# A nanobody against a Spo0E-like sporulation regulatory protein

Let us begin with the surface the binder covered: a stretch of helix carrying leucine and alanine side chains, a loop with acidic residues, and the start of the next helix. It belongs to a Spo0E-like sporulation regulatory protein from Thermoactinomycetaceae.

Here is the target: MLTLEERRKVKRIRRSLTKLQLQVAAHEGDLDPSDLRIAVDNLCRAAETLADMHLETSRLVDPIRYVEEKLNTVRNTLVHKQLTK

And here is the starting nanobody: QVQLVESGGGVVQPGRSLRLSCAASGFTFYDLFMGWYRQAPGKQRELVASIIIANGNPMYADSVKGRFTISRDNSKNTMYLQMNSLKPEDTAVYYCAKSVLNGVRIKMYWGQGTQVTVSS

Computed backbone of the complex, before any changes:
């Protein structure tokens, strides 16, 4: 059973995920396969952290911040990528 | 060939309502999102409302939240934008858009646009 604080945190993550999904979907162009591997790795890290929170086995001080950082990495990799010359 | 055709634009007084429609045609294998963008003269095109195809959840720009409602009729392959309590600031050309994944390529399809003018 989620506390009010836990429910608030989960809603923030859900909104962040929906926003990320939209930003990726609206970013026209080809996706680099290596960027896709990086994005999948970070999404798996975020999903594992959420599962650990549910299982009450997370060892992180701020698991929500960690998840948000992984989602930002995905966005920067797939949406805001800066190309190297 | 994918085509998007908007309709329902017009000239209305502030406080009134309009309903935009977007009829989609053509084959796509993996749709990611559909949405409405708008562009006022001299401004950049902005996202107004969207639906993520995978879960049907809508998202709205803060400037229209509570006044606009996006919806889809899957049986007619048609998306709608109900615009209530219209303001002069909503005056713009409104574009329907669809995002599609093909392999590693994300492609955006756009309609021709429909003019919405809100003035006294």
């Amino acid at each position: 059973m989620l506390t009010l604080e836990e429910r608030r945190k989960v809603k923030r993550i859900r909104r962040s995920l929906t926003k990320l999904q939209l930003q990726v979907a609206a970013h026209e162009g080809d996706l680099d396969p290596s960027d896709l591997r990086i994005a999948v790795d970070n999404l798996c890290r975020a999903a594992e952290t959420l599962a650990d929170m549910h299982l009450e086995t997370s060892r992180l001080v701020d698991p929500i911040r960690y998840v948000e950082e992984k989602l930002n990495t995905v966005r920067n990799t797939l949406v805001h990528k800066q190309l190297t010359k | 060939q994918v085509q998007l055709v908007e309709s329902g634009g017009g000239v209305v007084q502030p406080g009134r309502s309009l309903r935009l429609s977007c009829a989609a045609s053509g084959f796509t294998f993996y749709d990611l999102f559909m949405g409405w963008y708008r562009q006022a003269p001299g401004k950049q095109r902005e996202l107004v409302a969207s639906i993520i195809i995978a879960n049907g959840n809508p998202m709205y720009a803060d400037s229209v939240k509570g006044r606009f409602t996006i919806s889809r009729d899957n049986s007619k392959n048609t998306m709608y934008l109900q615009m209530n309590s219209l303001k002069p600031e909503d005056t713009a050309v409104y574009y329907c858009a669809k995002s599609v994944l093909n392999g590693v390529r994300i492609k955006m399809y756009w309609g021709q646009g429909t003019q919405v003018t809100v003035s006294s």

Every structure and binding outcome here came from computation, and none was measured. Numbering runs sequentially along each chain, without an antibody scheme. Each candidate was built on the best design so far, which I will call the reference.

## CDR3 and the target's loop

We start with V104L in the binder's CDR3, and what followed was a predicted enhancement of binding. Valine had rested against target L31. Leucine kept the backbone hydrogen bond to that residue but leaned on target P33 instead, so its longer reach may have suited the nonpolar proline ring. This candidate became the reference.

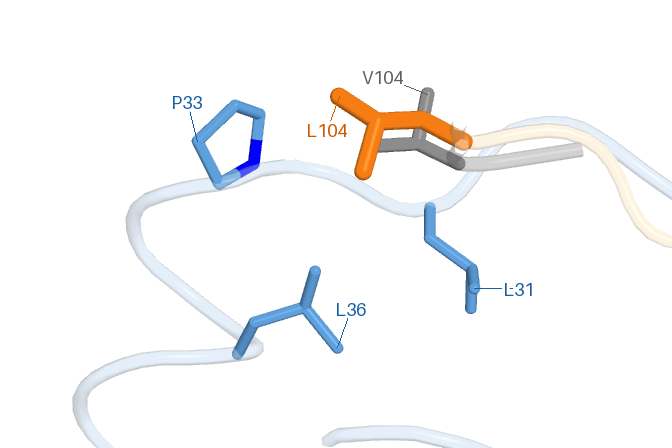
Binder change V104L is shown with the old side chain gray, the new one orange, and target L31, P33 and L36 blue. In every panel, a dashed line is a polar contact in that particular model; the text goes by what most predictions agree on, which may be fewer bonds.

Per the model, binding after N55S in CDR2 and M108I in CDR3 moved neither up nor down appreciably. Asparagine had only grazed target Q21, and serine found no steady partner. Isoleucine preserved methionine's contact and backbone hydrogen bond with target E28 and also met A26. Apparently little of importance had shifted, and the reference stayed.

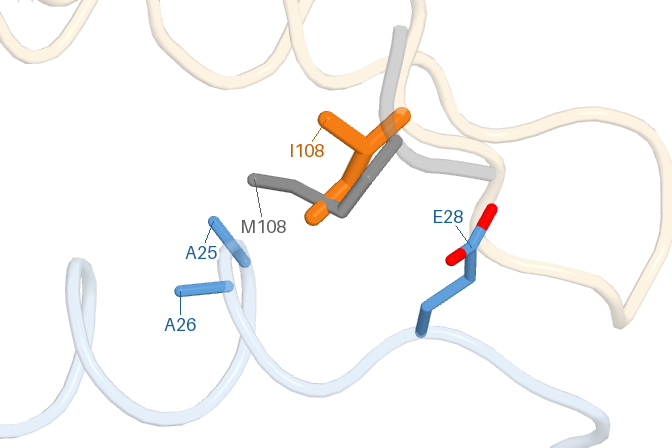
Binder change M108I is shown beside target A25, A26 and E28.

With K107R in CDR3, affinity was expected to stay about where it was. Lysine had formed a salt bridge with target E28, which arginine merely brushed. That suggests the bridge contributed little, as is common for charge pairs exposed to water. The change was not kept.

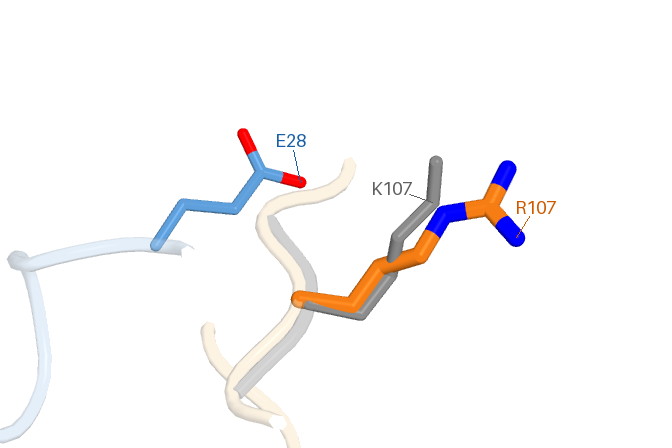
Binder change K107R is shown with target E28.

## The helix face and its junction with the loop

The next candidate combined F33H in CDR1 with S99N in CDR3, and the predicted consequence was severely impaired binding. Phenylalanine had covered target L22, A25 and A26, while serine had hydrogen-bonded to the backbone of A25. The candidate could not be placed reliably, so we have no new contacts to inspect. A polar ring on a nonpolar patch or crowding by asparagine could have been responsible. Both changes were dropped.

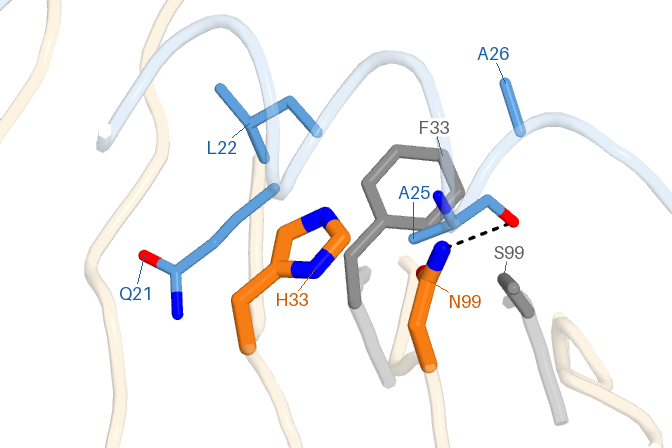
Binder changes F33H and S99N are shown with target Q21, L22, A25 and A26.

After I52L in CDR2 and K107Y in CDR3, modelled binding moved upward. Leucine lay against target Q21 and L22, as isoleucine had. Tyrosine gave up the salt bridge and only skimmed target E28, while neighbouring binder R105 gained close contact with target G29 and D30. Perhaps CDR3 settled more snugly, but we cannot credit either change alone. Both entered the reference.

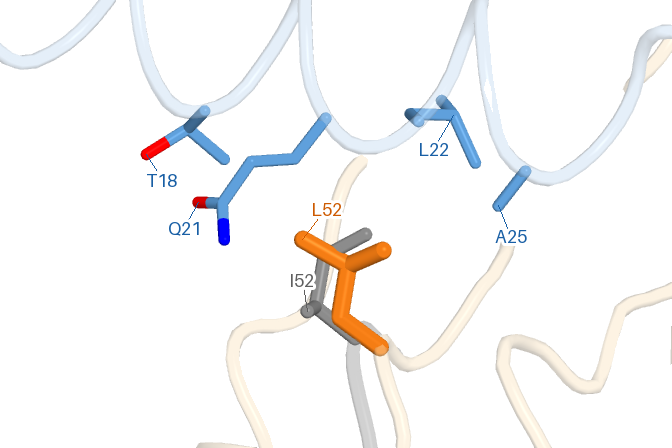
Binder change I52L is shown with target T18, Q21, L22 and A25.

With I106Y in CDR3, affinity was predicted to fall sharply. Isoleucine had nestled among target V24, E28 and L31, its backbone hydrogen-bonded to that of G29. No dependable arrangement emerged for tyrosine, whose ring was plausibly too bulky for this corner between helix and loop. The reference stood.

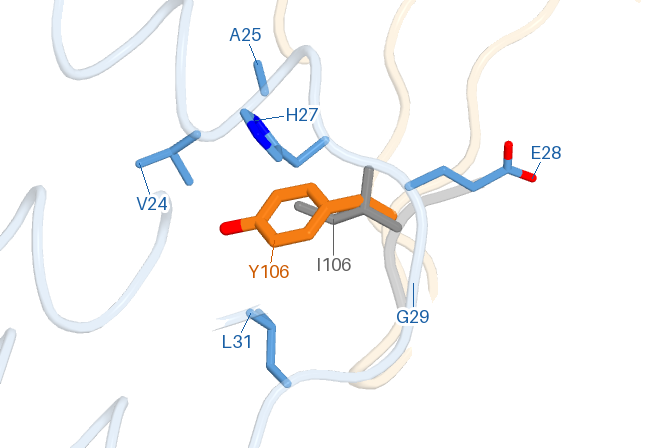
Binder change I106Y is shown among target V24, E28, G29 and L31.

The binder was then altered by L52V and I106T, and a large computed impairment of binding followed. The old side chains had met target Q21 and L22 and the corner by V24, respectively; where the new ones sat remained uncertain. Both are smaller, and threonine adds a hydroxyl, so lost nonpolar contact is a reasonable guess, though their effects cannot be separated. Neither was retained.

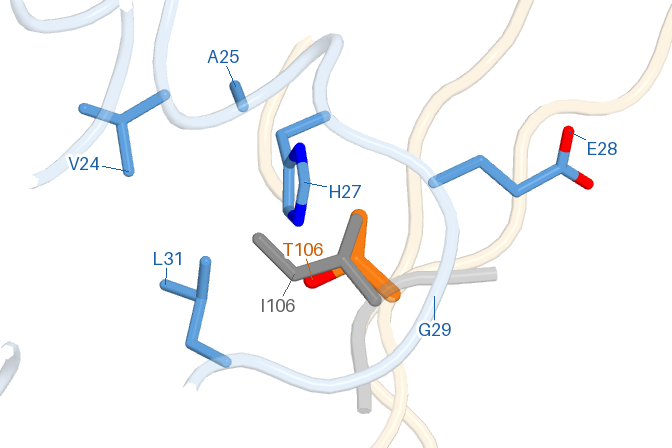
Binder change I106T is shown near target V24, E28, G29 and L31.

According to the model, binding after F33A in CDR1 went up. Phenylalanine had pressed against target L22 and A26, whereas alanine hardly reached L22 and A25. But look at the rest of the binder: S50 now met target L22, and S99 and I106 closed onto target A25, although framework residue L47 lost its hold on target L22. I infer that removing the ring let the surrounding loops sit closer to the helix. Alanine was carried forward.

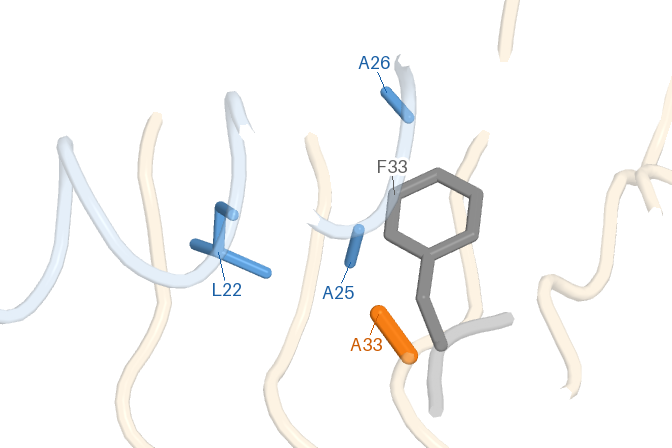
Binder change F33A is shown facing target L22, A25 and A26.

## Backbone pairing and the acidic residues

In the case of I106P, affinity was expected to decrease greatly. Of isoleucine's contacts with target V24, A25, E28 and L31, proline kept only E28, and the backbone bond to G29 vanished. Binder L104 also lost its backbone bond to target L31, and binder R105 its snug fit against G29 and D30. Proline lacks an amide hydrogen and constrains the chain, which probably disrupted the pairing of the two loops. It was set aside.

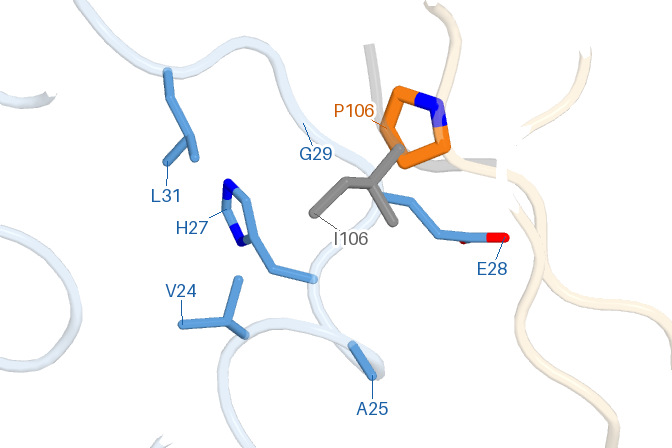
Binder change I106P is shown with target V24, A25, E28, G29 and L31.

Another candidate carried S50K in CDR2 and M108K in CDR3, and what followed was a major impairment of predicted binding. Serine had sat against target L22, and methionine against A26 and E28. The model offered no trustworthy placement for the lysines. Either might have forced a charge into a close-fitting spot, and neither was kept.

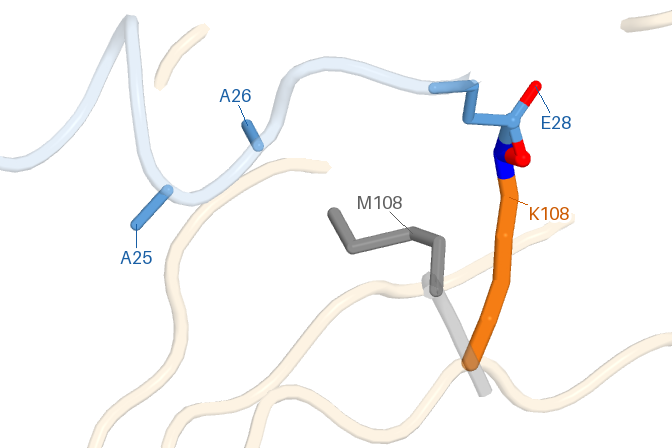
Binder change M108K is shown beside target A25, A26 and E28.

After L104V together with M108K, computed binding moved far downward. Leucine had touched target P33, and methionine A26 and E28, but the new complex was too uncertain to read. Valine had been compatible with a defined interface in the starting design, so suspicion falls on lysine, despite the acidic target E28 nearby. That remains an inference, because M108K was not tested alone. The reference was unchanged.

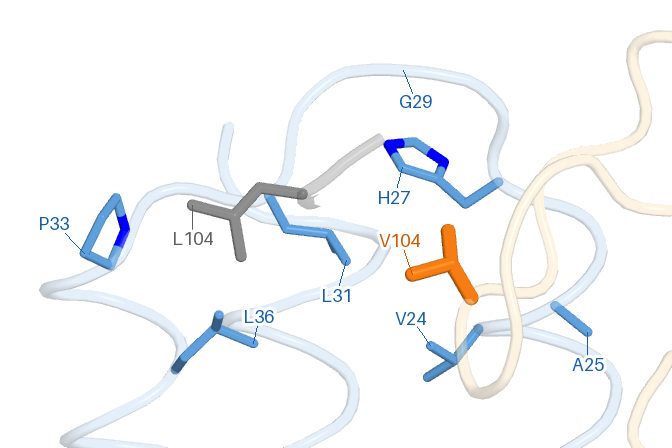
Binder change L104V is overlaid on the earlier design's pose, near target L31, P33 and L36.

## Around target L22

With L52K in CDR2, affinity was predicted to decrease. Lysine kept leucine's contacts with target Q21 and L22, added T18, and hydrogen-bonded to Q21. Those contacts do not explain the decline. One possibility is that stripping water from a charged group cost more than the new bond repaid. Leucine stayed.

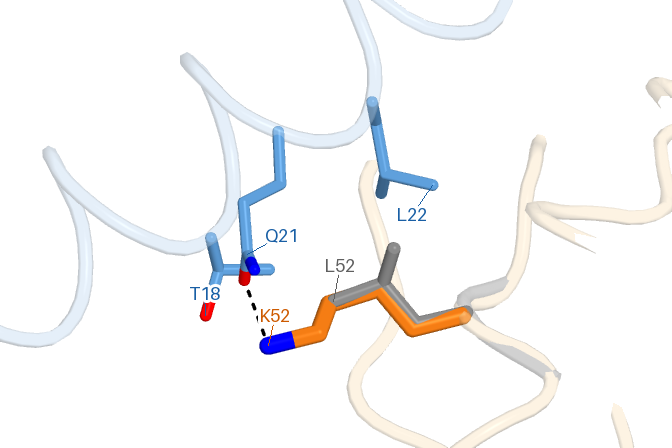
Binder change L52K is shown with target T18, Q21 and L22.

The binder next received A33I in CDR1 and P58A in CDR2, and the modelled result was impaired binding. Position 58 only grazed target T18 and L22, before and after. Isoleucine engaged target L22, A25 and A26 more fully than alanine had, but binder S50 drew away from L22, and binder S99 lost its close fit against A25. This fits the idea that bulk at 33 held its neighbours off the helix, although losing proline may also have mattered. The pair was discarded.

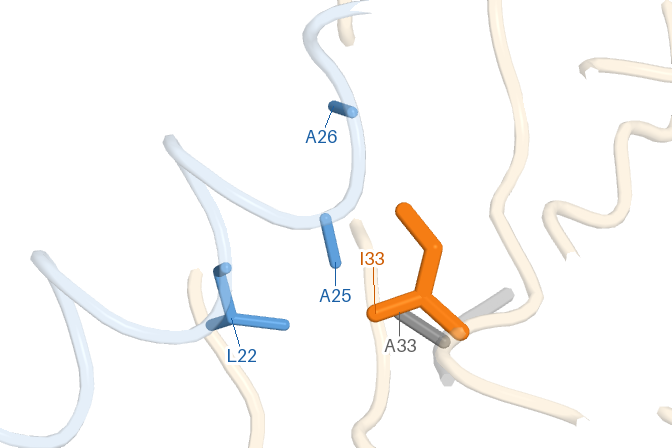
Binder change A33I is shown facing target L22, A25 and A26.

## From target A25 to L31

Relative to the reference, predicted binding after L101W in CDR3 moved downward. Tryptophan lay against target L31, which leucine had scarcely reached, but binder I106 lost contact with target A25. The large ring may have gained its foothold at the expense of a more useful one, and it was not adopted.

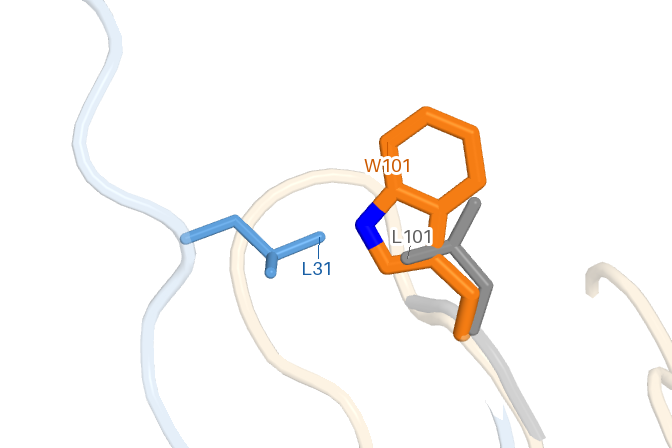
Binder change L101W is shown beside target L31.

Given S99E in CDR3, affinity was expected to drop steeply. Serine had fitted against target A25 and hydrogen-bonded to its backbone, while the glutamate candidate yielded no reliable complex. A longer, charged side chain, unable to donate a hydrogen bond as serine does, probably suited that tight space poorly. Serine remained.

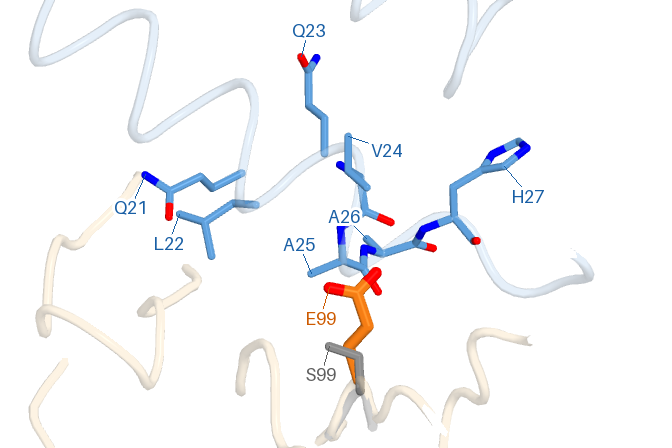
Binder change S99E is overlaid on the earlier design's pose, alongside target Q21 through H27.

The binder was changed by I106N, and predicted binding suffered heavily. Asparagine preserved the backbone bond with target G29 and added hydrogen bonds to the backbones of V24 and H27. However, it gave up isoleucine's fit against target V24, A25, E28 and L31. Polar bonds apparently could not replace that packing, and the reference held.

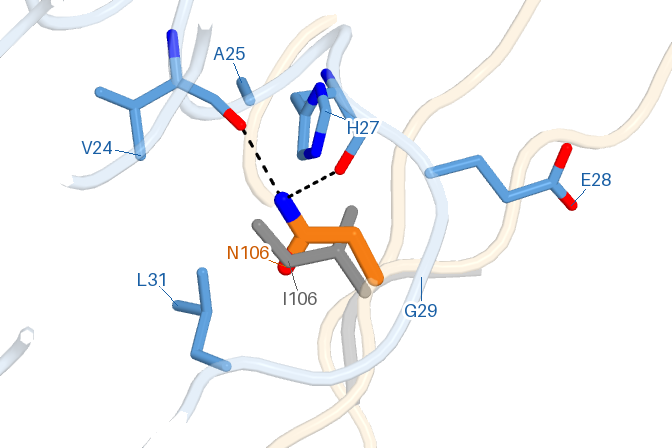
Binder change I106N is shown among target V24, A25, H27, E28, G29 and L31.

## The whole interface

The best design overall carried F33A, I52L, V104L and K107Y. Its predicted binding was far better than that of the start, and its interface was modelled with moderate confidence.

Here is its sequence: QVQLVESGGGVVQPGRSLRLSCAASGFTFYDLAMGWYRQAPGKQRELVASILIANGNPMYADSVKGRFTISRDNSKNTMYLQMNSLKPEDTAVYYCAKSVLNGLRIYMYWGQGTQVTVSS

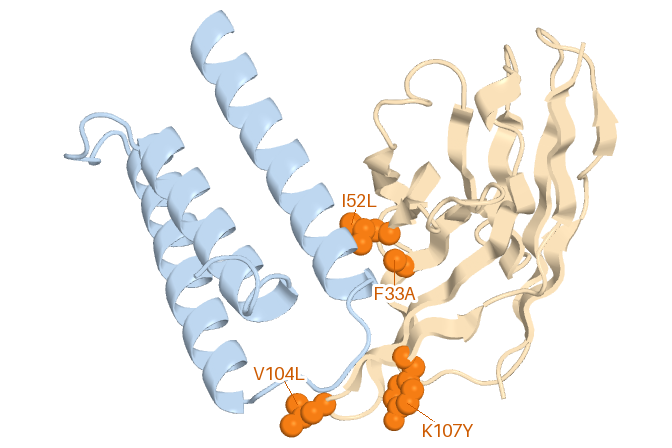
The final complex is shown with the target pale blue, the binder pale orange, and side chains that differ from the start as orange spheres.

So what did this target want? Along its helix, the predictions favored a close, uncharged binder surface. L32 lay on target A25, and S50, L52 and M59 gathered around target L22, while binder N57 hydrogen-bonded to target T18. They favored a small side chain at binder position 33, and serine at 99 to bond with the backbone of target A25.

Along the target's loop, they favored backbone hydrogen bonds from binder positions 104, 106 and 108. For side chains, that meant leucine at 104, isoleucine at 106, and methionine or isoleucine at 108. Binder R105 supplied a salt bridge to target D30, whereas the one from position 107 appeared dispensable.

Above all, the predictions argued against an aromatic, polar or proline replacement at binder position 106. They also disfavored charge at 52 or 99, bulk at 33 or 101, and probably lysine at 108. An added contact was no guarantee of better predicted binding, particularly when it displaced a neighbour's.